Minibinder variants against a Bacillaceae RNase H type-1 domain-containing protein

Target, an RNase H type-1 domain-containing protein from Bacillaceae: MKVKIKWLYRGSKTADIPFESDWISADTFDRSIDDIYNTGRVKDLTIIDEMGSEWTKKEYLKLKEQIKKEPSECTIYFDGGFDRETGTAGIGMVLYYQIGSEKYRYRQNGKIDSIQTNNEAEYIALYNAISLLEEVGAHHIPCVIKGDSQGVLRQLSGEWPCFEQVLNDWLDRIEEKMSVLGLKPTYIPISRKDNKEADQLASQALAGKSISSHIKIN

Starting binder: SAERMRTLQLLRMMISEIVDVLRKIANGEATDDEEEMRDDMLMEGRKAIAQYEEKVESDPAWIRAHAKFKNRDELAELYRELKALVERLEQ

Modelled complex:
């Protein structure tokens, strides 16, 4: 994003002098604007964006604060469970994130009627958890991904091999979705007691209870 | 091939990590969190055992790769320990 600064310099022994910058980066603007005002000679100042819109300093700073309203501090919990009697999987996903100072929790579960192996549920749960990040508009940010399965998390971290083609296909889908969204994941194996919310969601899905809940928590 | 050697290196690391946790469980030295990993580590341990046996004992290309693997003796010792730990803990 580039801007142009247009301002009137109050002369001490001369008439007022107009100045206009070239197109500069927002970072250069941030470092320069205080120096310009510290001259004590700013009579009128306008910021021009690349679309030709004109802003006062106050308006431009307000616009920058609105841009900070994108999702941040994203943490995912996920779990998958398998019901041997029905051959079905339950998946549970929890996303914690914030926009500015407002904190949110997004919970979702699902029942999968046809899986190829009983290990597959954890991979499907993670793939669907990334879809929650996509849905809230998270992109090009760090995210923390927590689950109690060592296999999927260690394999995504490159620490463990994956020998099963079905599971490798899921790892490929997960990595592609992360890449397309520009997400920068950190994978953290956690204890089962620290994953109870995702575990309960997965169990509820197997019991036929569908949950989709998206709330502000502060 | 180079890919097979890399796979044997990763398998050794995987087995080593599983053995570390299962050994603590078997000796009564595991934390509560490590005890909670028991079922997951046993499952991953069984997968690793099956893969070692297939690669070292059954497939000629893997048998040849294993014979050239620098850490093959360490991998064999880890495999034996893993197999013993899994048998002991599953009853």
């Amino acid at each position: 994003m580039k801007v142009k600064i247009k301002w009137l310099y109050r002369g001490s022994k001369t008439a007022d002098i107009p100045f206009e910058s070239d197109w500069i980066s927002a970072d250069t603007f941030d470092r320069s604007i205080d120096d310009i005002y510290n001259t004590g000679r700013v009579k009128d100042l306008t910021i021009i964006d690349e679309m030709g819109s004109e802003w006062t300093k106050k308006e431009y700073l307000k616009l920058k604060e609105q841009i900070k309203k994108e999702p941040s501090e994203c943490t995912i919990y996920f779990d998958g469970g398998f019901d041997r009697e029905t051959g079905t999987a339950g998946i549970g996903m929890v996303l914690y994130y914030q926009i500015g100072s407002e904190k949110y929790r997004y919970r979702q579960n699902g029942k999968i009627d046809s899986i190829q192996t009983n290990n597959e549920a954890e991979y499907i749960a993670l793939y669907n958890a990334i879809s929650l990040l996509e849905e809230v508009g998270a992109h090009h940010i760090p995210c923390v991904i927590k689950g109690d399965s060592q296999g999927v998390l260690r394999q995504l971290s490159g620490e463990w091999p994956c020998f099963e083609q079905v599971l490798n296909d899921w790892l490929d889908r997960i990595e592609e979705k992360m890449s397309v969204l520009g997400l920068k994941p950190t994978y953290i194996p956690i204890s089962r007691k620290d994953n109870k919310e995702a575990d309960q969601l997965a169990s509820q899905a197997l019991a036929g209870k569908s949950i989709s809940s998206h709330i502000k928590i502060n | 091939s180079a890919e097979r050697m890399r796979t044997l290196q990763l398998l050794r690391m995987m087995i080593s990590e599983i053995v570390d946790v299962l050994r603590k469980i078997a000796n009564g030295e595991a934390t509560d969190d490590e005890e909670e990993m028991r079922d997951d580590m046993l499952m991953e341990g069984r997968k690793a055992i099956a893969q070692y046996e297939e690669k070292v004992e059954s497939d000629p290309a893997w048998i040849r790769a294993h014979a050239k693997f620098k850490n093959r003796d360490e991998l064999a010792e880890l495999y034996r320990e893993l197999k013993a730990l899994v048998e002991r803990l599953e009853q």

All structures and binding effects here were predicted by a model, and experiments might show something different.

1. The mutant with L10Y in helix 1 and M37Y in helix 2 was predicted to bind far worse than the starting binder, the initial parent sequence. Binder Leu10 had rested against target Pro161, while Met37 had only grazed target Gln150. The mutant could not be placed reliably on the target. The larger rings may have crowded the interface, but neither swap could be singled out.

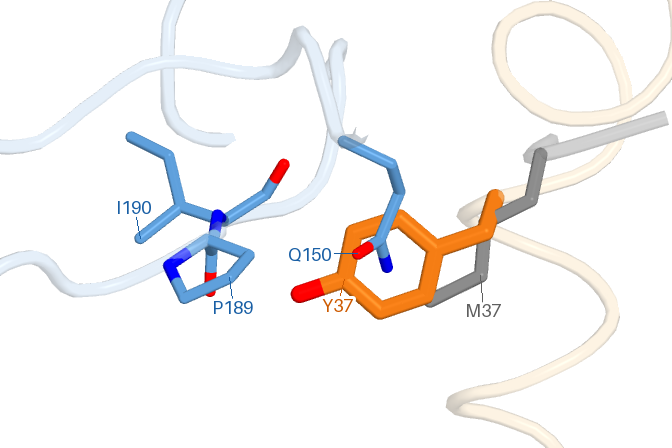
M37Y near target Gln150, Pro189 and Ile190, with the old side chain in gray, the new one in orange and target residues in blue. Dashes in these pictures mark polar contacts in a single prediction; the text counts only contacts that most of the models share.

2. L10P and I18V, both in helix 1, left predicted binding about the same and were not kept. Binder Pro10 still met target Pro161, and Val18 still met target Trp160. Proline usually strains a helix, so new backbone hydrogen bonds from the binder's N-terminal end to target Cys162, Asn168 and Asp172 may have offset a cost.

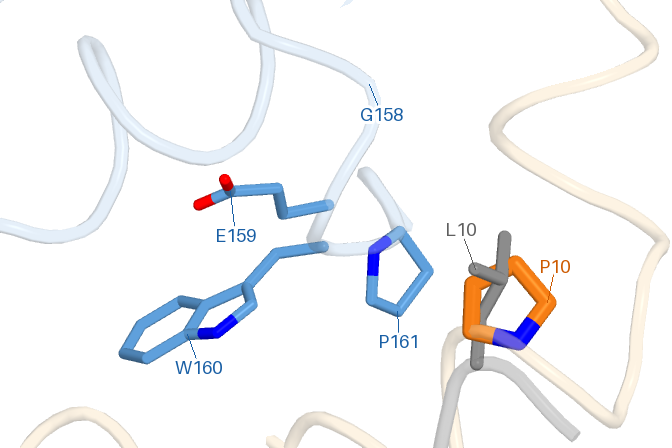
L10P beside target Glu159, Trp160 and Pro161.

3. Together, D33P, E36R, M37R and D40R in helix 2 were expected to reduce affinity sharply. In the parent sequence, Asp33 formed a salt bridge with target Lys193, and Glu36 and Asp40 hydrogen-bonded to the target backbone at Arg192 and Gln150. No dependable complex emerged for the mutant, which was dropped. Arginines facing a basic patch and a proline in the helix were both plausible causes.

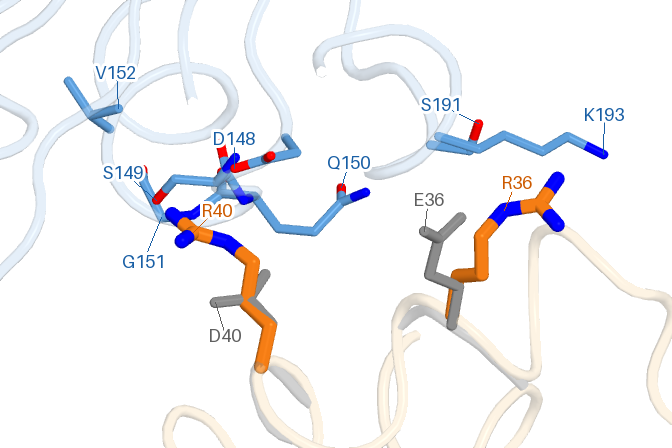
D40R and E36R laid onto the parent sequence's pose, near target Gln150, Ser191 and Lys193.

4. Q51F in helix 2 gave a far better predicted binder, which became the parent sequence. Binder Gln51 had already touched target Phe163, but phenylalanine offered that ring a nonpolar, aromatic partner, probably burying it better than an amide could. Binder Met14 and Lys47 also closed in on the same ring, while Lys55 lost contact.

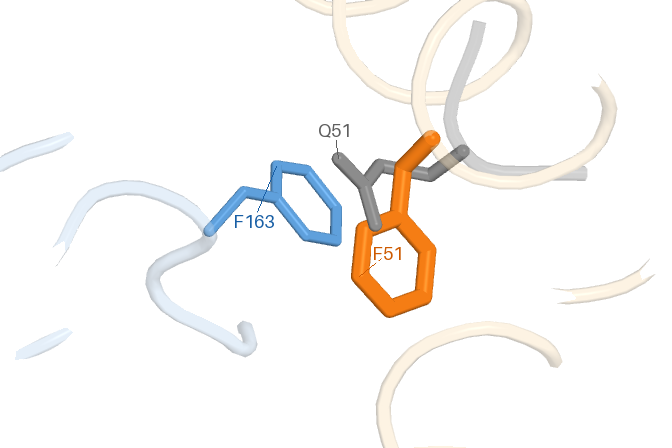
Q51F beside target Phe163.

5. With T7Y in helix 1 and D33Y in helix 2, the mutant was expected to be a stronger binder, and both swaps were carried forward. Neither position had engaged the target much in the Phe51 parent sequence. Binder Tyr7 lay against target Pro161 and Phe163 and hydrogen-bonded to the Cys162 backbone. Binder Tyr33 reached target Ser191 and hydrogen-bonded to Gln150. The longer reach of either tyrosine could have supplied the gain.

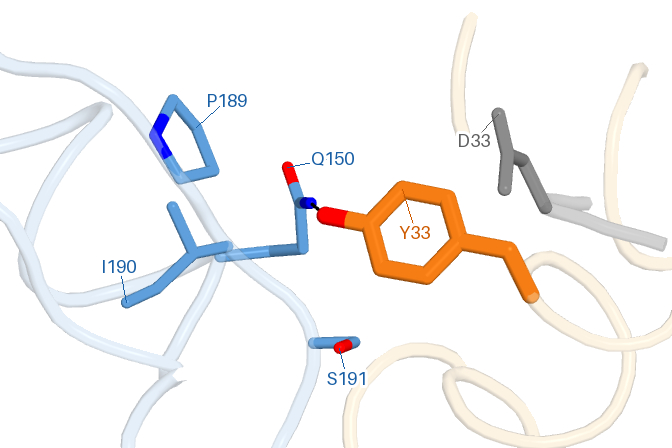
D33Y with target Gln150, Ile190 and Ser191.

6. Predicted affinity hardly moved with E17Q in helix 1 and E44L in helix 2, so the parent sequence stayed. Binder Gln17 gave up the salt bridge to target Arg154 but preserved the hydrogen bond to Trp160. Binder Leu44 leaned on that tryptophan as Glu44 had, while Ile18 drew away. The salt bridge appeared dispensable, unless the leucine compensated.

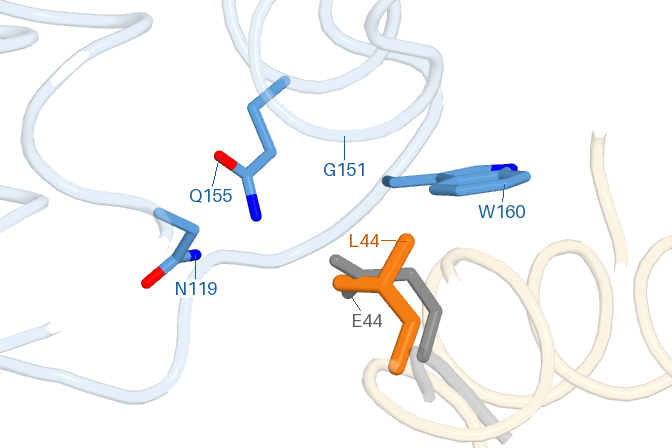
E44L near target Asn119, Gln155 and Trp160.

7. M14D in helix 1 and D40A in helix 2 made a much poorer predicted binder and were discarded. Binder Met14 had nestled among target Trp160, Pro161 and Phe163, and Asp40 had hydrogen-bonded to the target's Gln150 backbone. The mutant's placement was uncertain. Burying a charge among nonpolar rings was probably costly, although alanine's inability to form a side-chain hydrogen bond may also have mattered.

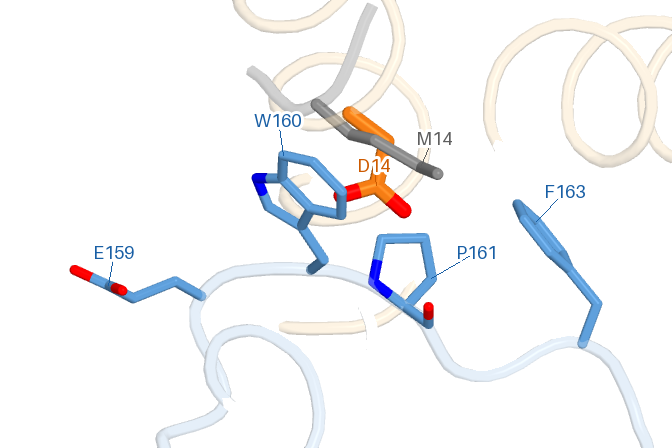
M14D laid onto the parent sequence's pose, with target Trp160, Pro161 and Phe163.

8. The mutant combining Y7T, M13N and E17D in helix 1 with D40E in helix 2 was predicted to bind better and became the parent sequence. Binder Glu40 kept the bond to the target's Gln150 backbone and added hydrogen bonds to Ser149 and the Gly151 backbone, presumably through its extra length. Binder Asp17 retained the links to target Arg154 and Trp160 and now also sat against the tryptophan. Binder Asn13 only skimmed the target, and the return to Thr7 gave up most of the tyrosine's contacts. No swap could be credited alone.

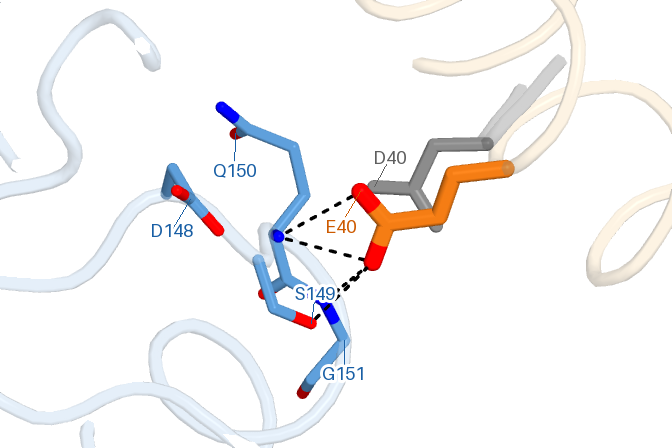
D40E with target Ser149, Gln150 and Gly151.

9. E36D in helix 2 made no appreciable difference to predicted binding and was not adopted. Binder Glu36 had lain along target Arg192 and hydrogen-bonded to it, whereas the shorter aspartate scarcely reached it. Those contacts apparently contributed little, at least while the negative charge remained.

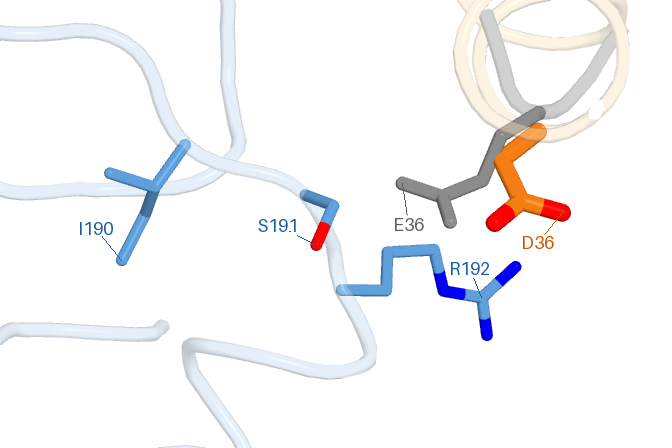
E36D near target Ile190, Ser191 and Arg192.

10. L11K in helix 1, with Y33R, M41Q and E44D in helix 2, was expected to give a far weaker binder, and the set was dropped. The binder moved to another surface, where its Lys11 formed a salt bridge with target Glu59. Previously, binder Leu11 had covered target Phe163, Met41 and Glu44 had flanked target Trp160, and Tyr33 had bonded to target Gln150. More polar or shorter side chains probably undermined that original site.

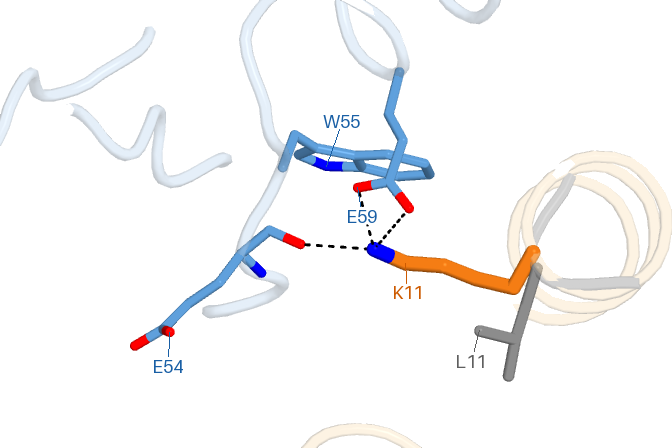
L11K near target Glu54, Trp55 and Glu59, with the old binder laid onto the new pose.

11. The E36Q mutant was predicted to bind about as well as the parent sequence, which was retained. Binder Gln36 still lay against target Arg192 and hydrogen-bonded to its backbone, suggesting that this position did not require a negative charge.

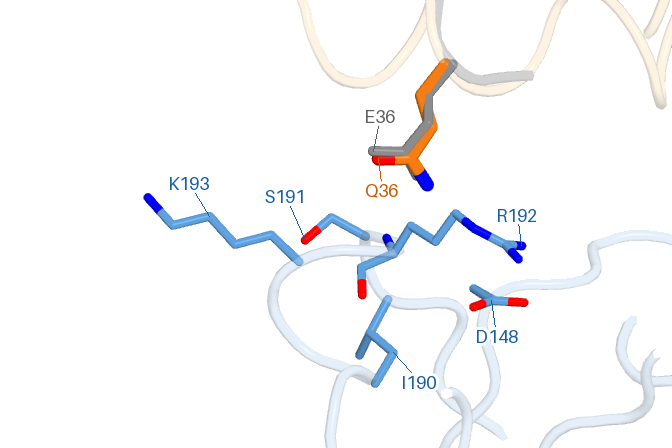
E36Q with target Ser191, Arg192 and Lys193.

12. L10V, L11V, Y33H and E36R, spread over helices 1 and 2, were expected to reduce affinity and were not kept. Binder Val10 lost target Glu159, and Val11 only brushed target Phe163. Binder His33 lacked the tyrosine's contacts with target Gln150 and Ile190, while Arg36 let go of target Arg192, perhaps through repulsion. New hydrogen bonds from the binder's N-terminal end apparently did not make up for these losses.

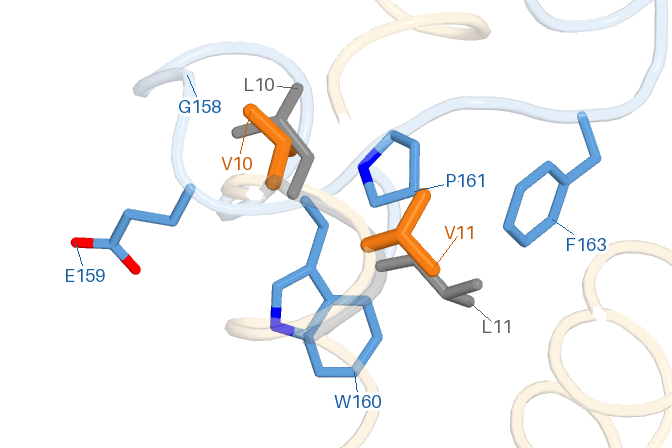
L10V and L11V beside target Trp160, Pro161 and Phe163.

13. On its own, L10W produced a poorer predicted binder, leaving the parent sequence in place. Binder Trp10 still touched target Trp160 and Pro161, and exchanged Glu159 for Gly158. The contacts did not clearly explain the decline, though the bulky ring may have fitted this target loop less comfortably than leucine.

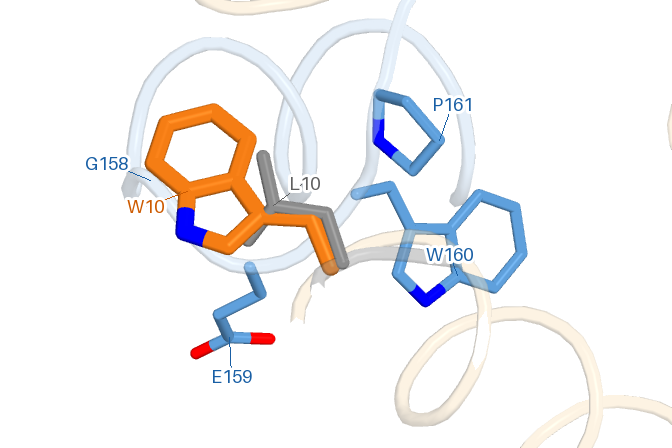
L10W with target Gly158, Glu159, Trp160 and Pro161.

14. The mutant carrying D17E and M37R was predicted to bind worse and was set aside. Binder Glu17 maintained the bonds to target Arg154 and Trp160 but sat less closely against the ring. Binder Met37 had rested on target Gln150, whereas Arg37 hydrogen-bonded to the target's Asp148 backbone and brought its positive charge near Arg192. Repulsion there or the looser fit at binder position 17 could have been responsible.

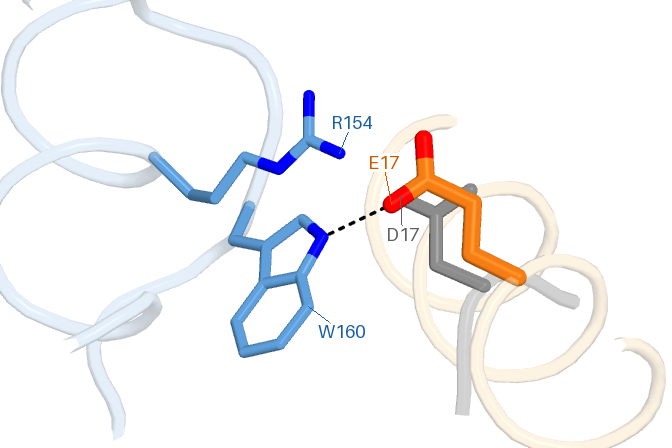
D17E beside target Arg154 and Trp160.

15. R6Q, L10I and N13I in helix 1, with F51I in helix 2, were expected to reduce affinity greatly and were discarded. Binder positions 6 and 13 had little or no contact before or after, and Ile10 lost target Glu159. Binder Ile51 still reached target Phe163, but Met14 no longer did. Given mutant 4, losing the aromatic ring was a likely cause, though it was not isolated here.

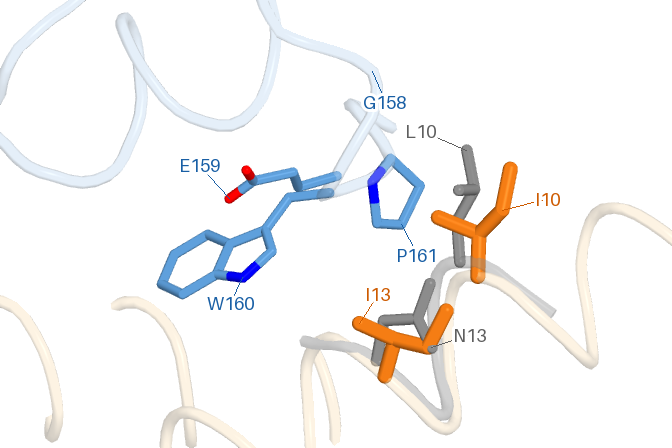
L10I and N13I near target Glu159, Trp160 and Pro161.

16. L11V and N13K in helix 1 were roughly neutral for predicted affinity and were not carried forward. This time binder Val11 stayed against target Phe163, so a smaller nonpolar residue seemed sufficient. Binder Lys13 approached the like-charged target Arg154 without an evident penalty, perhaps because it lay at the interface's edge.

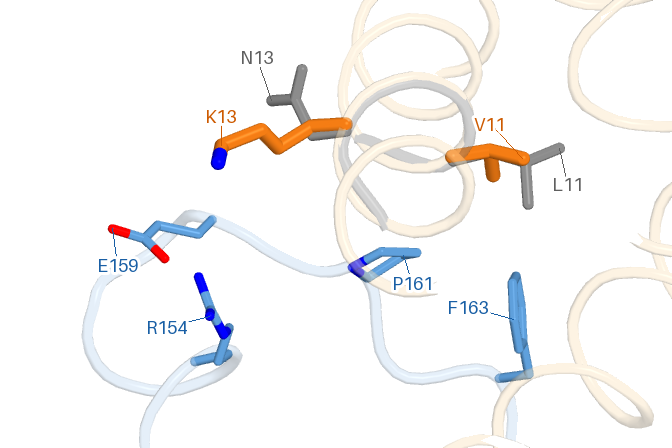
L11V and N13K with target Arg154, Glu159 and Phe163.

17. With Q9R in helix 1 and T31S in a loop, predicted binding was essentially unchanged, and the parent sequence stood. Neither position made lasting contact with the target before or after. Binder Leu11 slipped away from target Phe163 at no apparent cost.

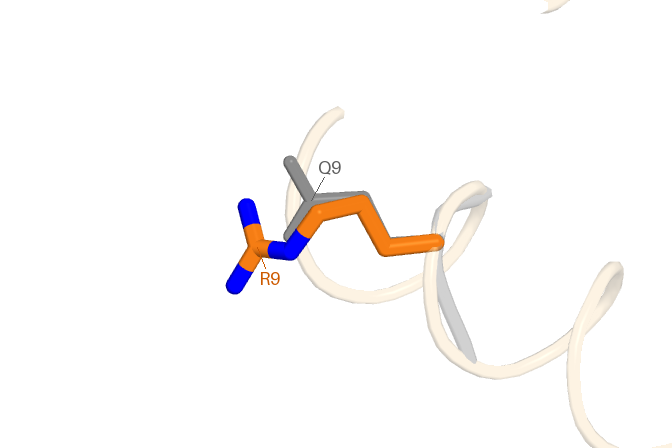
Q9R, with no target residue close enough to draw.

18. D17S in helix 1 gave a comparable predicted binder and was not adopted. Binder Ser17 remained against target Trp160 but lost the hydrogen bond to it and the salt bridge to Arg154. The swap also removed a negative charge from beside target Glu159, which may have balanced those losses.

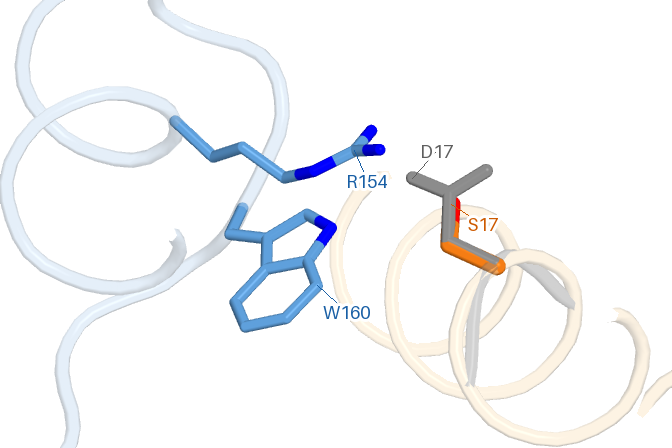
D17S near target Arg154 and Trp160.

The best design overall was mutant 8, which was predicted to bind far better than the start and differed from it by M13N, E17D, D33Y, D40E and Q51F.

Final binder: SAERMRTLQLLRNMISDIVDVLRKIANGEATDYEEEMRDEMLMEGRKAIAFYEEKVESDPAWIRAHAKFKNRDELAELYRELKALVERLEQ

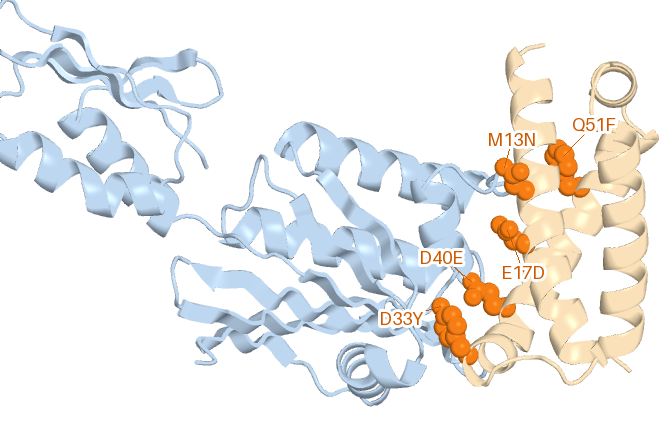
The final complex, with the target in pale blue, the binder in pale orange and side chains that differ from the start as orange spheres.

The predictions favored nonpolar cover for the target loop bearing Trp160, Pro161 and Phe163. The clearest preference was for an aromatic phenylalanine at binder position 51, supported by Met14, Met41 and aliphatic residues at 10, 11 and 18. Along target Ser149 to Gly151 and Ile190 to Arg192, they favored long hydrogen-bonding side chains, namely binder Glu40 and Tyr33, although each arrived with other swaps. Binder position 17 accepted aspartate or serine, and position 36 accepted glutamate, aspartate or glutamine.

The predictions disfavored tryptophan at binder position 10. Less certainly, because the swaps came in groups, they also argued against charges at binder positions 11 and 14, tyrosine at 10 or 37, and arginines along the helix 2 face nearest target Arg192 and Lys193.